Substitutions in a nanobody designed against a DUF6514 family protein

The target is a DUF6514 family protein from Eubacteriales, possibly a single domain of it: MQYLYRPNECQMTFQEAGARQVYGIDCYRRDRKDAPPVAQYRDVSIDRGEMDRLADRCNRGQLDPLQLEDVILDAIL

The starting nanobody, numbered sequentially along its chain, is: QVQLQESGGGLVQPGGSLRLSCAASGSLFSASAAGWYRQAPGKQREPVAISRSDGTTNYAEPVKGRFTISRDNAQNKVYLQMNSLKPEDTAVYYCWLLDRAEGRFSWGQGTQVTVSS

This is the structural model for those sequences.
């Protein structure tokens, strides 16, 4: 219960597909929600639902942010 | 931000082989993972292979046993060895790199692979 995971979003331009929303994931300390995220990954997926579900799993499992990269890489393959 | 340049694509007959190379023009000092995806005309992008920082690799089902990803961090390169190529492998192949310094994925410009008789 020390960490909170939330999706993030930004816009990326793809050569053939044009501008599209891309999504990632942020990790915050629960007791410092106004501080910058302690871990952040951007431009991970064009599927918002995938990142929403990933954030839910990370929150329910109380993921340690040191493991976040491996979790992301497992999800995108 | 790391910049990526693919090379090694081309025209090859079914059953043939190609080796794709991805050169990083910046530094890979904070890179933790790299990989390849592809996009065929009229189709969505699909993953191909991942090389993780701990040396493990993962492959998409259509390419398992035929493709091998490798990387050379000293030379800032990622490779994709493609064997037993099929017409269904025809696509633009893109490399990607996780830039840990920026917490961001970087994506290359692509190299065309065409498998045809």
């Amino acid at each position: 219960m020390q960490y909170l995971y939330r999706p993030n979003e930004c816009q990326m331009t793809f050569q053939e597909a044009g501008a599209r929303q891309v999504y990632g994931i942020d990790c915050y300390r629960r007791d410092r929600k106004d501080a910058p995220p302690v871990a952040q990954y951007r431009d991970v997926s064009i599927d918002r639902g995938e990142m929403d579900r990933l954030a839910d799993r990370c929150n329910r499992g109380q993921l340690d942010p040191l493991q976040l990269e491996d979790v992301i890489l497992d999800a995108i393959l | 931000q790391v910049q990526l340049q693919e090379s090694g694509g081309g025209l090859v007959q079914p059953g043939g082989s190609l080796r794709l190379s991805c050169a990083a023009s910046g530094s890979l000092f904070s890179a933790s993972a790299a990989g390849w995806y592809r996009q065929a005309p009229g189709k969505q992008r699909e993953p191909v292979a991942i090389s993780r920082s701990d040396g493990t690799t993962n492959y998409a089902e259509p390419v398992k046993g035929r493709f091998t990803i490798s990387r050379d961090n000293a030379q800032n390169k990622v490779y994709l060895q493609m064997n037993s190529l099929k017409p269904e492998d025809t696509a633009v192949y893109y490399c990607w790199l996780l830039d840990r310094a920026e917490g961001r994925f970087s994506w290359g410009q692509g190299t065309q692979v065409t498998v045809s008789s």

All structures and binding effects here are model predictions, and experiments might show otherwise.

1. Ser32Asp changes a CDR1 residue of the nanobody that hydrogen-bonds to target Glu69. The predicted effect on binding is upward, and the mutant becomes the incumbent. Asp32 has no lasting contact with the target. Elsewhere, nanobody Arg100 settles against target Glu69 and nanobody Gln1 hydrogen-bonds to target Asp43, while other contacts lapse. These exchanges do not clearly explain the gain.

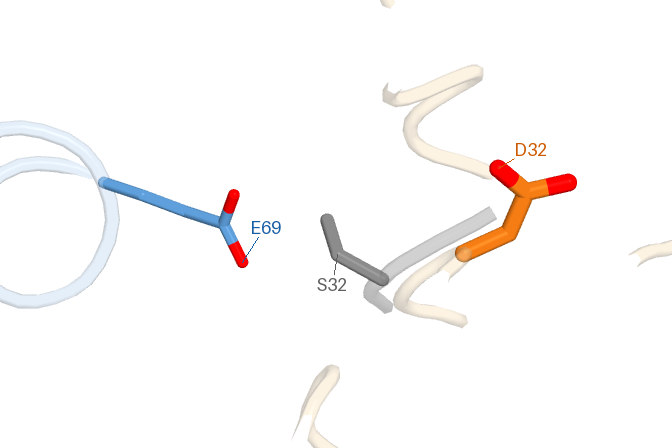
Ser32Asp is shown with target Glu69, the old side chain in gray, the new one in orange and the target in blue. These views use one predicted model apiece and draw its polar contacts as dashes; the text counts only contacts that most of the models share.

2. Glu102Trp replaces a CDR3 residue that holds target Arg42 through a salt bridge and a backbone hydrogen bond. The modeled complex suggests looser binding than the incumbent's. Trp102 keeps the hydrogen bond, but its uncharged ring cannot form the salt bridge, which probably accounts for the loss.

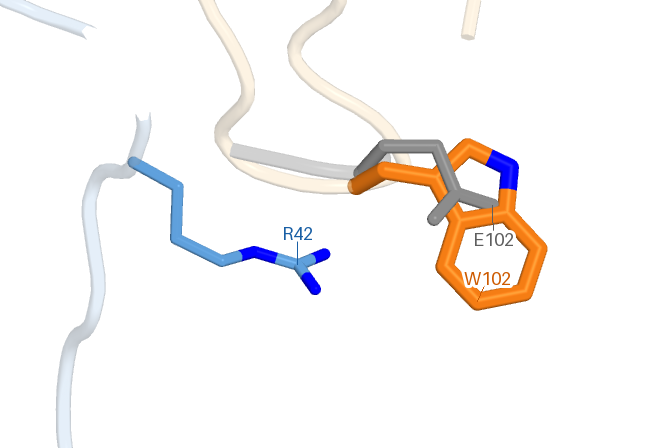
Glu102Trp is shown with target Arg42.

3. Ile50Phe + Arg104His + Phe105Met alters CDR2 and CDR3 together. Ile50 touches target Leu73 and Leu77, and Arg104 pairs with target Asp43 while lying against the like-charged Arg42. Phe105 makes a backbone hydrogen bond with target Arg42 and rests on Val44, Ile72, Leu73 and Ile76. Predicted binding trails the incumbent's by far. No reliable pose emerges, and the loss cannot be assigned to any one substitution.

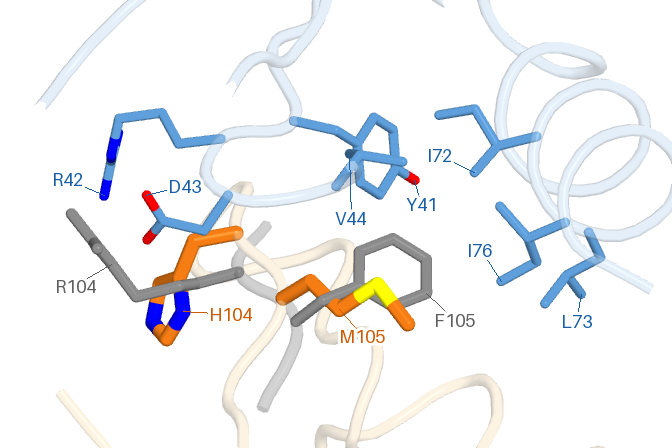
Phe105Met and Arg104His are shown with target Tyr41 to Val44, Ile72, Leu73 and Ile76.

4. Phe105Trp enlarges the ring that meets the hydrophobic patch of target Val44, Ile72, Leu73 and Ile76. Predicted binding moves sharply downward. The mutant cannot be placed on the target with confidence, perhaps because the larger indole does not fit between the target's strand and helix.

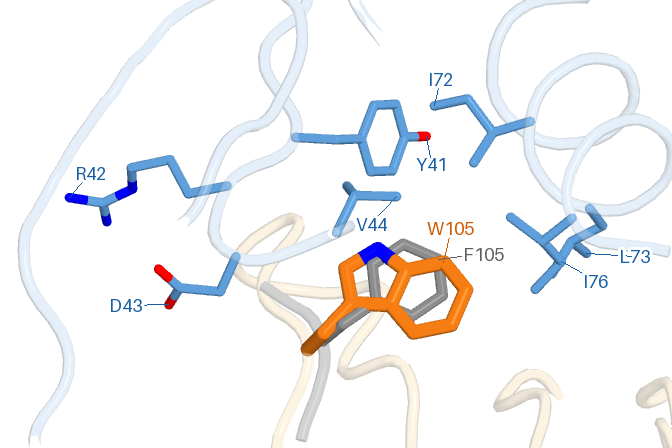
Phe105Trp is shown with target Tyr41 to Val44, Ile72, Leu73 and Ile76.

5. Ile50Leu + Gly103Thr + Phe105Pro changes a contact with target Leu73 and Leu77, along with both CDR3 residues that bond backbone to backbone with target Arg42. The model suggests that binding loosens. In a shifted pose, Leu50 reaches only Leu73, Thr103 keeps its backbone bond, and Pro105 touches only target Asp43. Proline has no amide hydrogen to donate, a plausible reason for its lost bond to Arg42, though its share of the outcome is not isolated.

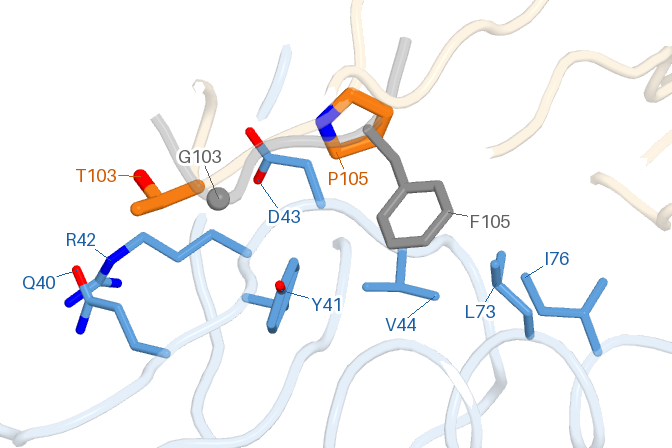
Phe105Pro and Gly103Thr are shown with target Gln40 to Val44, Leu73 and Ile76.

6. Phe105Ala removes the ring from the target's hydrophobic patch, leaving a methyl group. Predicted binding surpasses that of the incumbent, which this mutant replaces. Ala105 keeps the backbone bond to target Arg42 and gives up the side-chain contacts. The pose shifts, bringing framework Arg45 against target Phe14 and Ile46, and framework Pro47 against target Ile76. The small side chain probably lets the nanobody settle so that its framework contributes more.

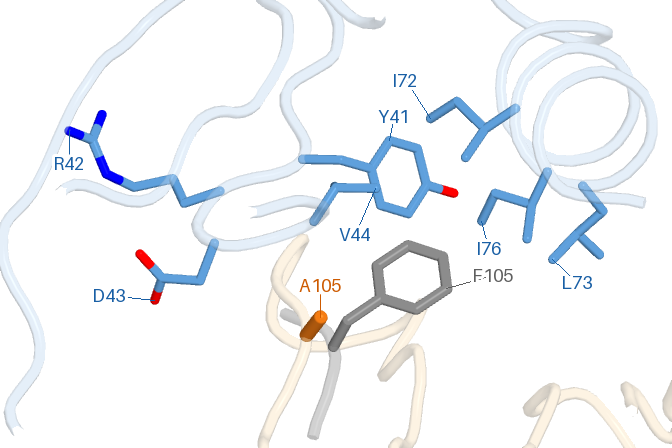
Phe105Ala is shown with target Tyr41 to Val44, Ile72, Leu73 and Ile76.

7. Asn58Asp + Ala101Arg + Ala105Phe involves a CDR2 contact with target Leu77, a CDR3 residue clear of the target, and the alanine bonded to target Arg42. The predicted direction of binding is downward. Asp58 still touches Leu77, and Arg101 finds no partner. Phe105 regains the hydrophobic patch, but the framework contacts just acquired disappear. This reversal of mutant 6 makes the ring the likeliest cause.

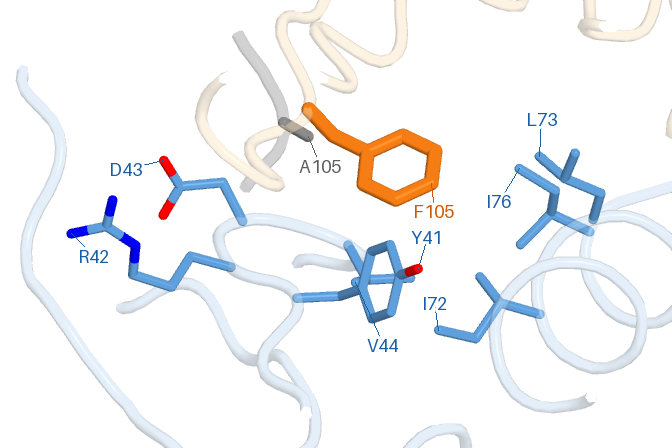
Ala105Phe is shown with target Tyr41 to Val44, Ile72, Leu73 and Ile76.

8. Gly55Asp adds a charge at a CDR2 position that does not engage the target. The modeled complex suggests essentially unchanged binding, and the incumbent stays. Asp55 also makes no persistent contact, which probably explains why it is tolerated.

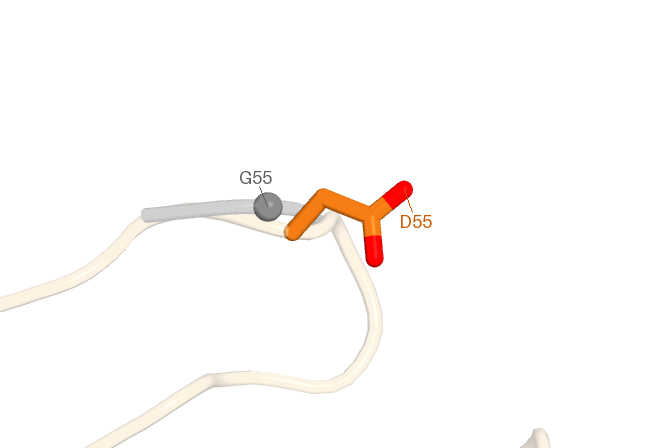
Gly55Asp is shown with no target residue near enough to draw.

9. Ala105Ser adds a hydroxyl to a residue held to target Arg42 by its backbone. Predicted binding falls far behind the incumbent's. Ser105 keeps that bond and adds others to the backbone of target Arg42 and Asp43. However, nanobody Trp96 and Gln109 lose their hydrogen bonds to the backbone of target Val44 and Gln15, respectively. Smallness alone is evidently insufficient: a polar group here may satisfy itself at the expense of the surrounding interface.

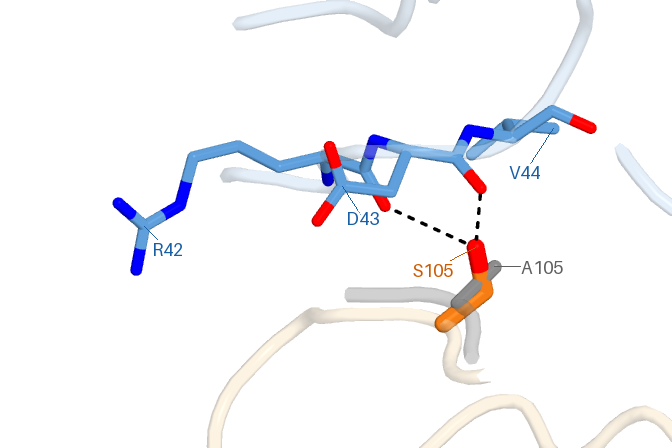
Ala105Ser is shown with target Arg42, Asp43 and Val44.

10. Ala31Asn + Asn58Val + Arg104Tyr changes a CDR1 residue away from the target, a contact with target Leu77, and the arginine that lies along target Arg42 and pairs with Asp43. Predicted binding goes steeply downward. The model finds no dependable pose. Tyrosine cannot supply the salt bridge, which is a possible cause, but the substitutions are not separated.

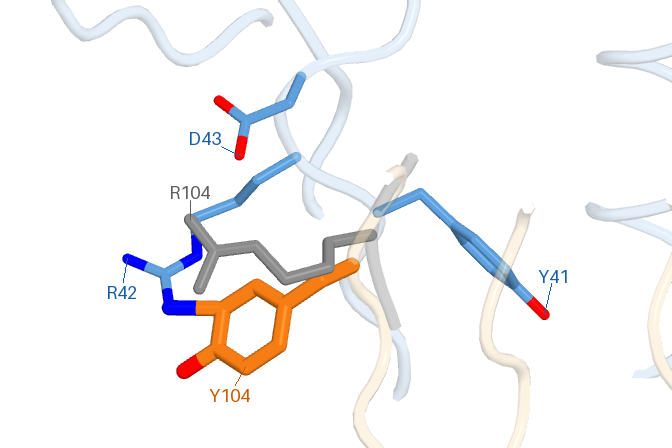
Arg104Tyr is shown with target Tyr41, Arg42 and Asp43.

11. Ala101Arg, now alone, lengthens a CDR3 side chain that has no regular target contact. The model suggests about the same binding, so the incumbent is retained. Arg101 remains unpartnered, and neighboring Arg100 loses some packing against target Glu69 at no evident cost. This substitution is therefore unlikely to explain the loss in mutant 7.

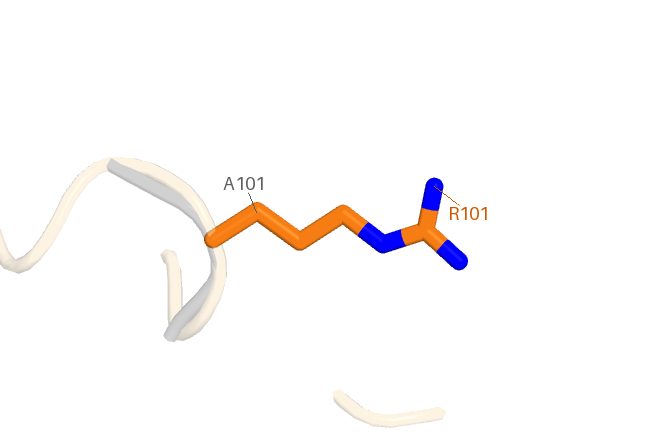
Ala101Arg is shown with no target residue within drawing range.

12. Arg52Phe replaces a CDR2 side chain that lies against target Leu73 and forms a salt bridge with Asp74. Predicted binding is far weaker than the incumbent's. No trustworthy pose is obtained. A ring could in principle cover the leucine, but it cannot balance the aspartate, so the site probably needs a flexible chain with a positive tip.

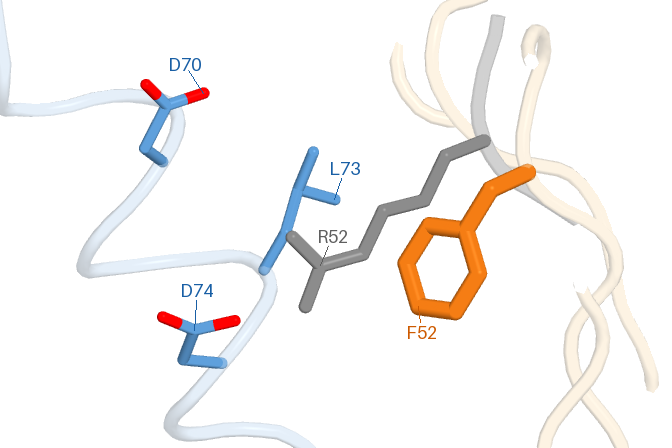
Arg52Phe is shown with target Asp70, Leu73 and Asp74.

13. Ala31Ile + Arg52Lys + Asp54Glu changes that same partner of target Leu73 and Asp74, plus a residue each in CDR1 and CDR2 without target contacts. The predicted effect on binding is upward, and all three substitutions enter the incumbent. Lys52 preserves both interactions, as suits another long, positive side chain, while Ile31 and Glu54 stay clear of the target. The contacts reveal neither the reason for the gain nor which substitution supplies it.

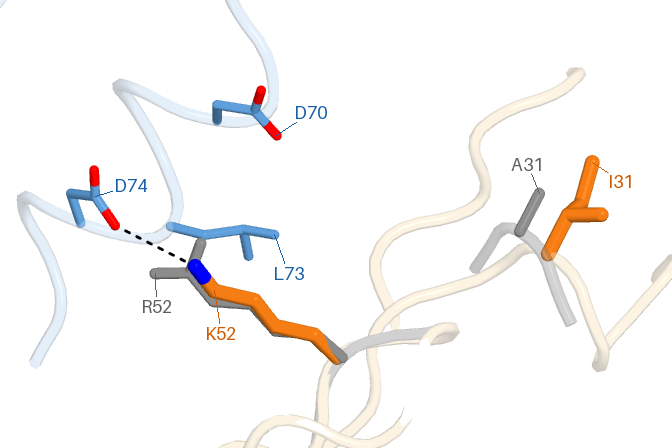
Arg52Lys and Ala31Ile are shown with target Asp70, Leu73 and Asp74.

14. Ala105Asn places an amide on the residue whose backbone pairs with target Arg42. The modeled complex suggests much looser binding. Asn105 touches target Tyr41 and Arg42 and hydrogen-bonds to the Arg42 backbone, but the original backbone pairing is gone. Nanobody Gly103 switches from target Arg42 to Gln40, and nanobody Trp96 loses its bond to target Val44. As with serine, a polar side chain seems to disturb the hydrogen bonding along this strand.

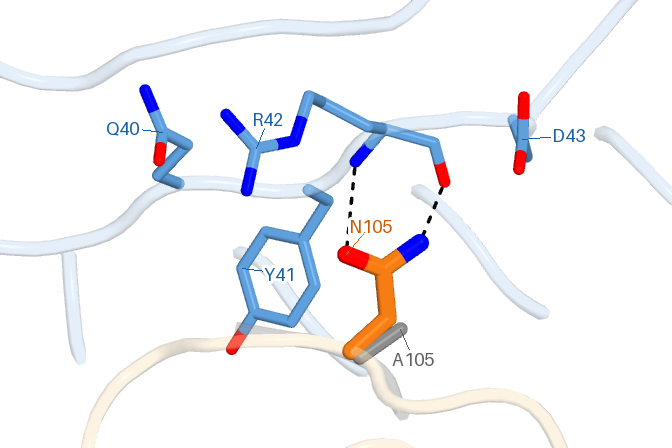
Ala105Asn is shown with target Gln40 to Asp43, the earlier nanobody laid onto the new pose.

15. Thr57Glu introduces a negative charge at a CDR2 position with no sustained target contact. Predicted binding resembles that of the incumbent, which is kept. Glu57 also finds no partner, so its charge presumably matters little to the interface.

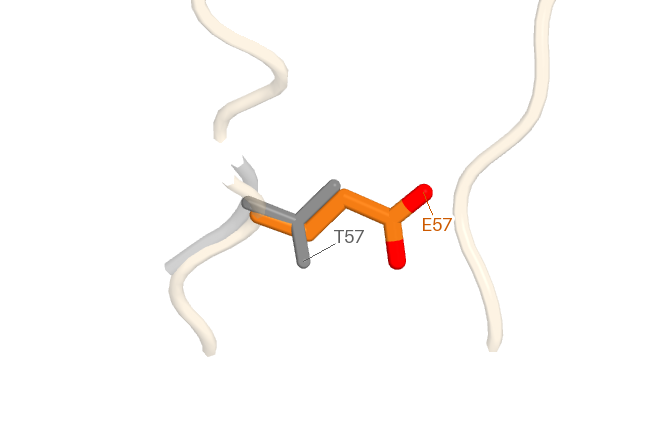
Thr57Glu is shown with no target residue close enough to include.

16. Lys52Arg + Ser53Asp + Ala105Phe alters the partner of target Leu73 and Asp74, its noncontacting neighbor, and the alanine bonded to target Arg42. Predicted binding moves downward. Arg52 adds a salt bridge to target Asp70, Asp53 touches nothing, and Phe105 meets target Val44, Ile72 and Leu73. The pose shifts, and framework Arg45 and Pro47 again lose their contacts with target Phe14, Ile46 and Ile76. As in mutant 7, that loss may outweigh the added interactions.

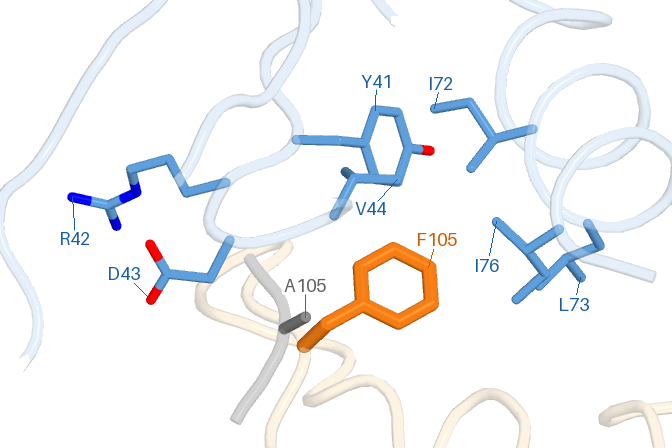
Ala105Phe is shown with target Tyr41 to Val44, Ile72, Leu73 and Ile76.

17. Lys52Arg + Gly103Asn + Ala105Val changes the lysine paired with target Asp74 and both backbone partners of target Arg42. The model suggests that binding loosens greatly. Both backbone bonds survive, Arg52 also reaches target Asp70, and Val105 touches target Val44. Yet framework Arg45 leaves target Phe14, and framework Pro47 leaves target Ile76 and Leu77. Added bulk in CDR3 may unseat the framework, although no single substitution can be blamed.

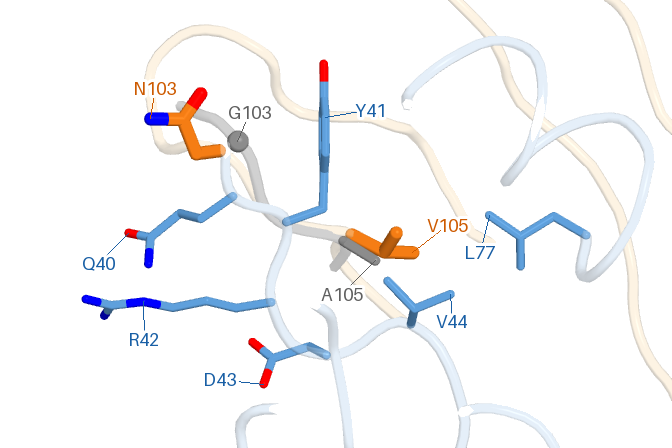
Ala105Val and Gly103Asn are shown with target Gln40 to Val44 and Leu77.

18. Lys52Leu + Gly103Phe + Arg104Tyr replaces the salt-bridge partners of target Asp74 and Asp43, and the glycine bonded to target Arg42. Predicted binding trails the incumbent's by a wide margin. The pose is too uncertain to interpret. Removing both positive charges while adding bulk beside the target strand could explain the result, but the effects cannot be disentangled.

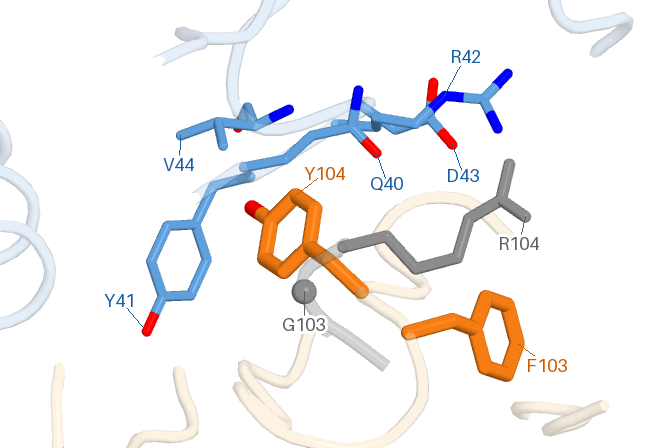
Arg104Tyr and Gly103Phe are shown with target Gln40 to Val44, the mutant laid onto the earlier pose.

The best design overall is mutant 13, which carries Ala31Ile + Ser32Asp + Arg52Lys + Asp54Glu + Phe105Ala. It has a confidently modeled interface and is predicted to bind far better than the starting nanobody.

Its sequence is: QVQLQESGGGLVQPGGSLRLSCAASGSLFSIDAAGWYRQAPGKQREPVAISKSEGTTNYAEPVKGRFTISRDNAQNKVYLQMNSLKPEDTAVYYCWLLDRAEGRASWGQGTQVTVSS

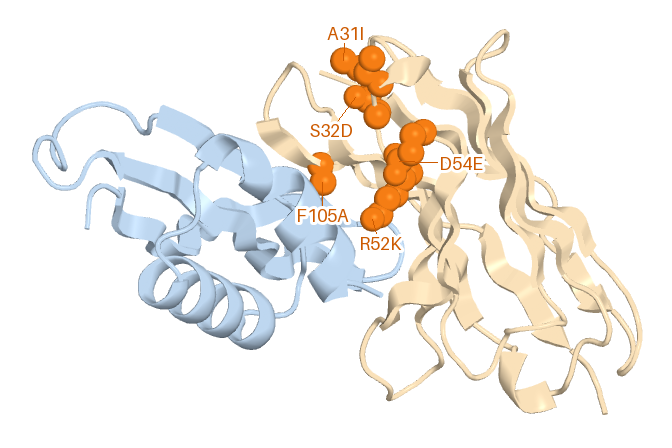
The whole final complex is shown with the target in pale blue, the nanobody in pale orange and the side chains that differ from the start as orange spheres.

The predictions favor a nanobody that pairs with the target's strand while covering the adjacent helix. Nanobody Gly103 and Ala105 bond to the backbone of target Arg42, and Trp96 and Trp107 to that of target Val44 and Asp43. Nanobody Ala33, Pro47, Ile50, Trp96 and Leu98 provide nonpolar cover for target Leu73, Ile76 and Leu77, with Asn58 also touching Leu77. Framework Arg45, Tyr94 and Trp107 gather around target Phe14.

Positive side chains at nanobody positions 52, 100 and 104 meet target Asp74, Glu69 and Asp43, respectively. Lysine or arginine serves at 52, whereas the aromatic replacements tried at 52 and 102 are disfavored. Position 104 is changed only in combinations, all predicted to bind far worse, so arginine is the prudent choice. Positions 55, 57 and 101 tolerate the charges tried, without predicted benefit.

At nanobody position 105, the predictions favor a small, nonpolar side chain, with alanine ahead of phenylalanine. Tryptophan, serine and asparagine are to be avoided there, as is any extra local contact that costs the strand pairing or the framework's hold on the target.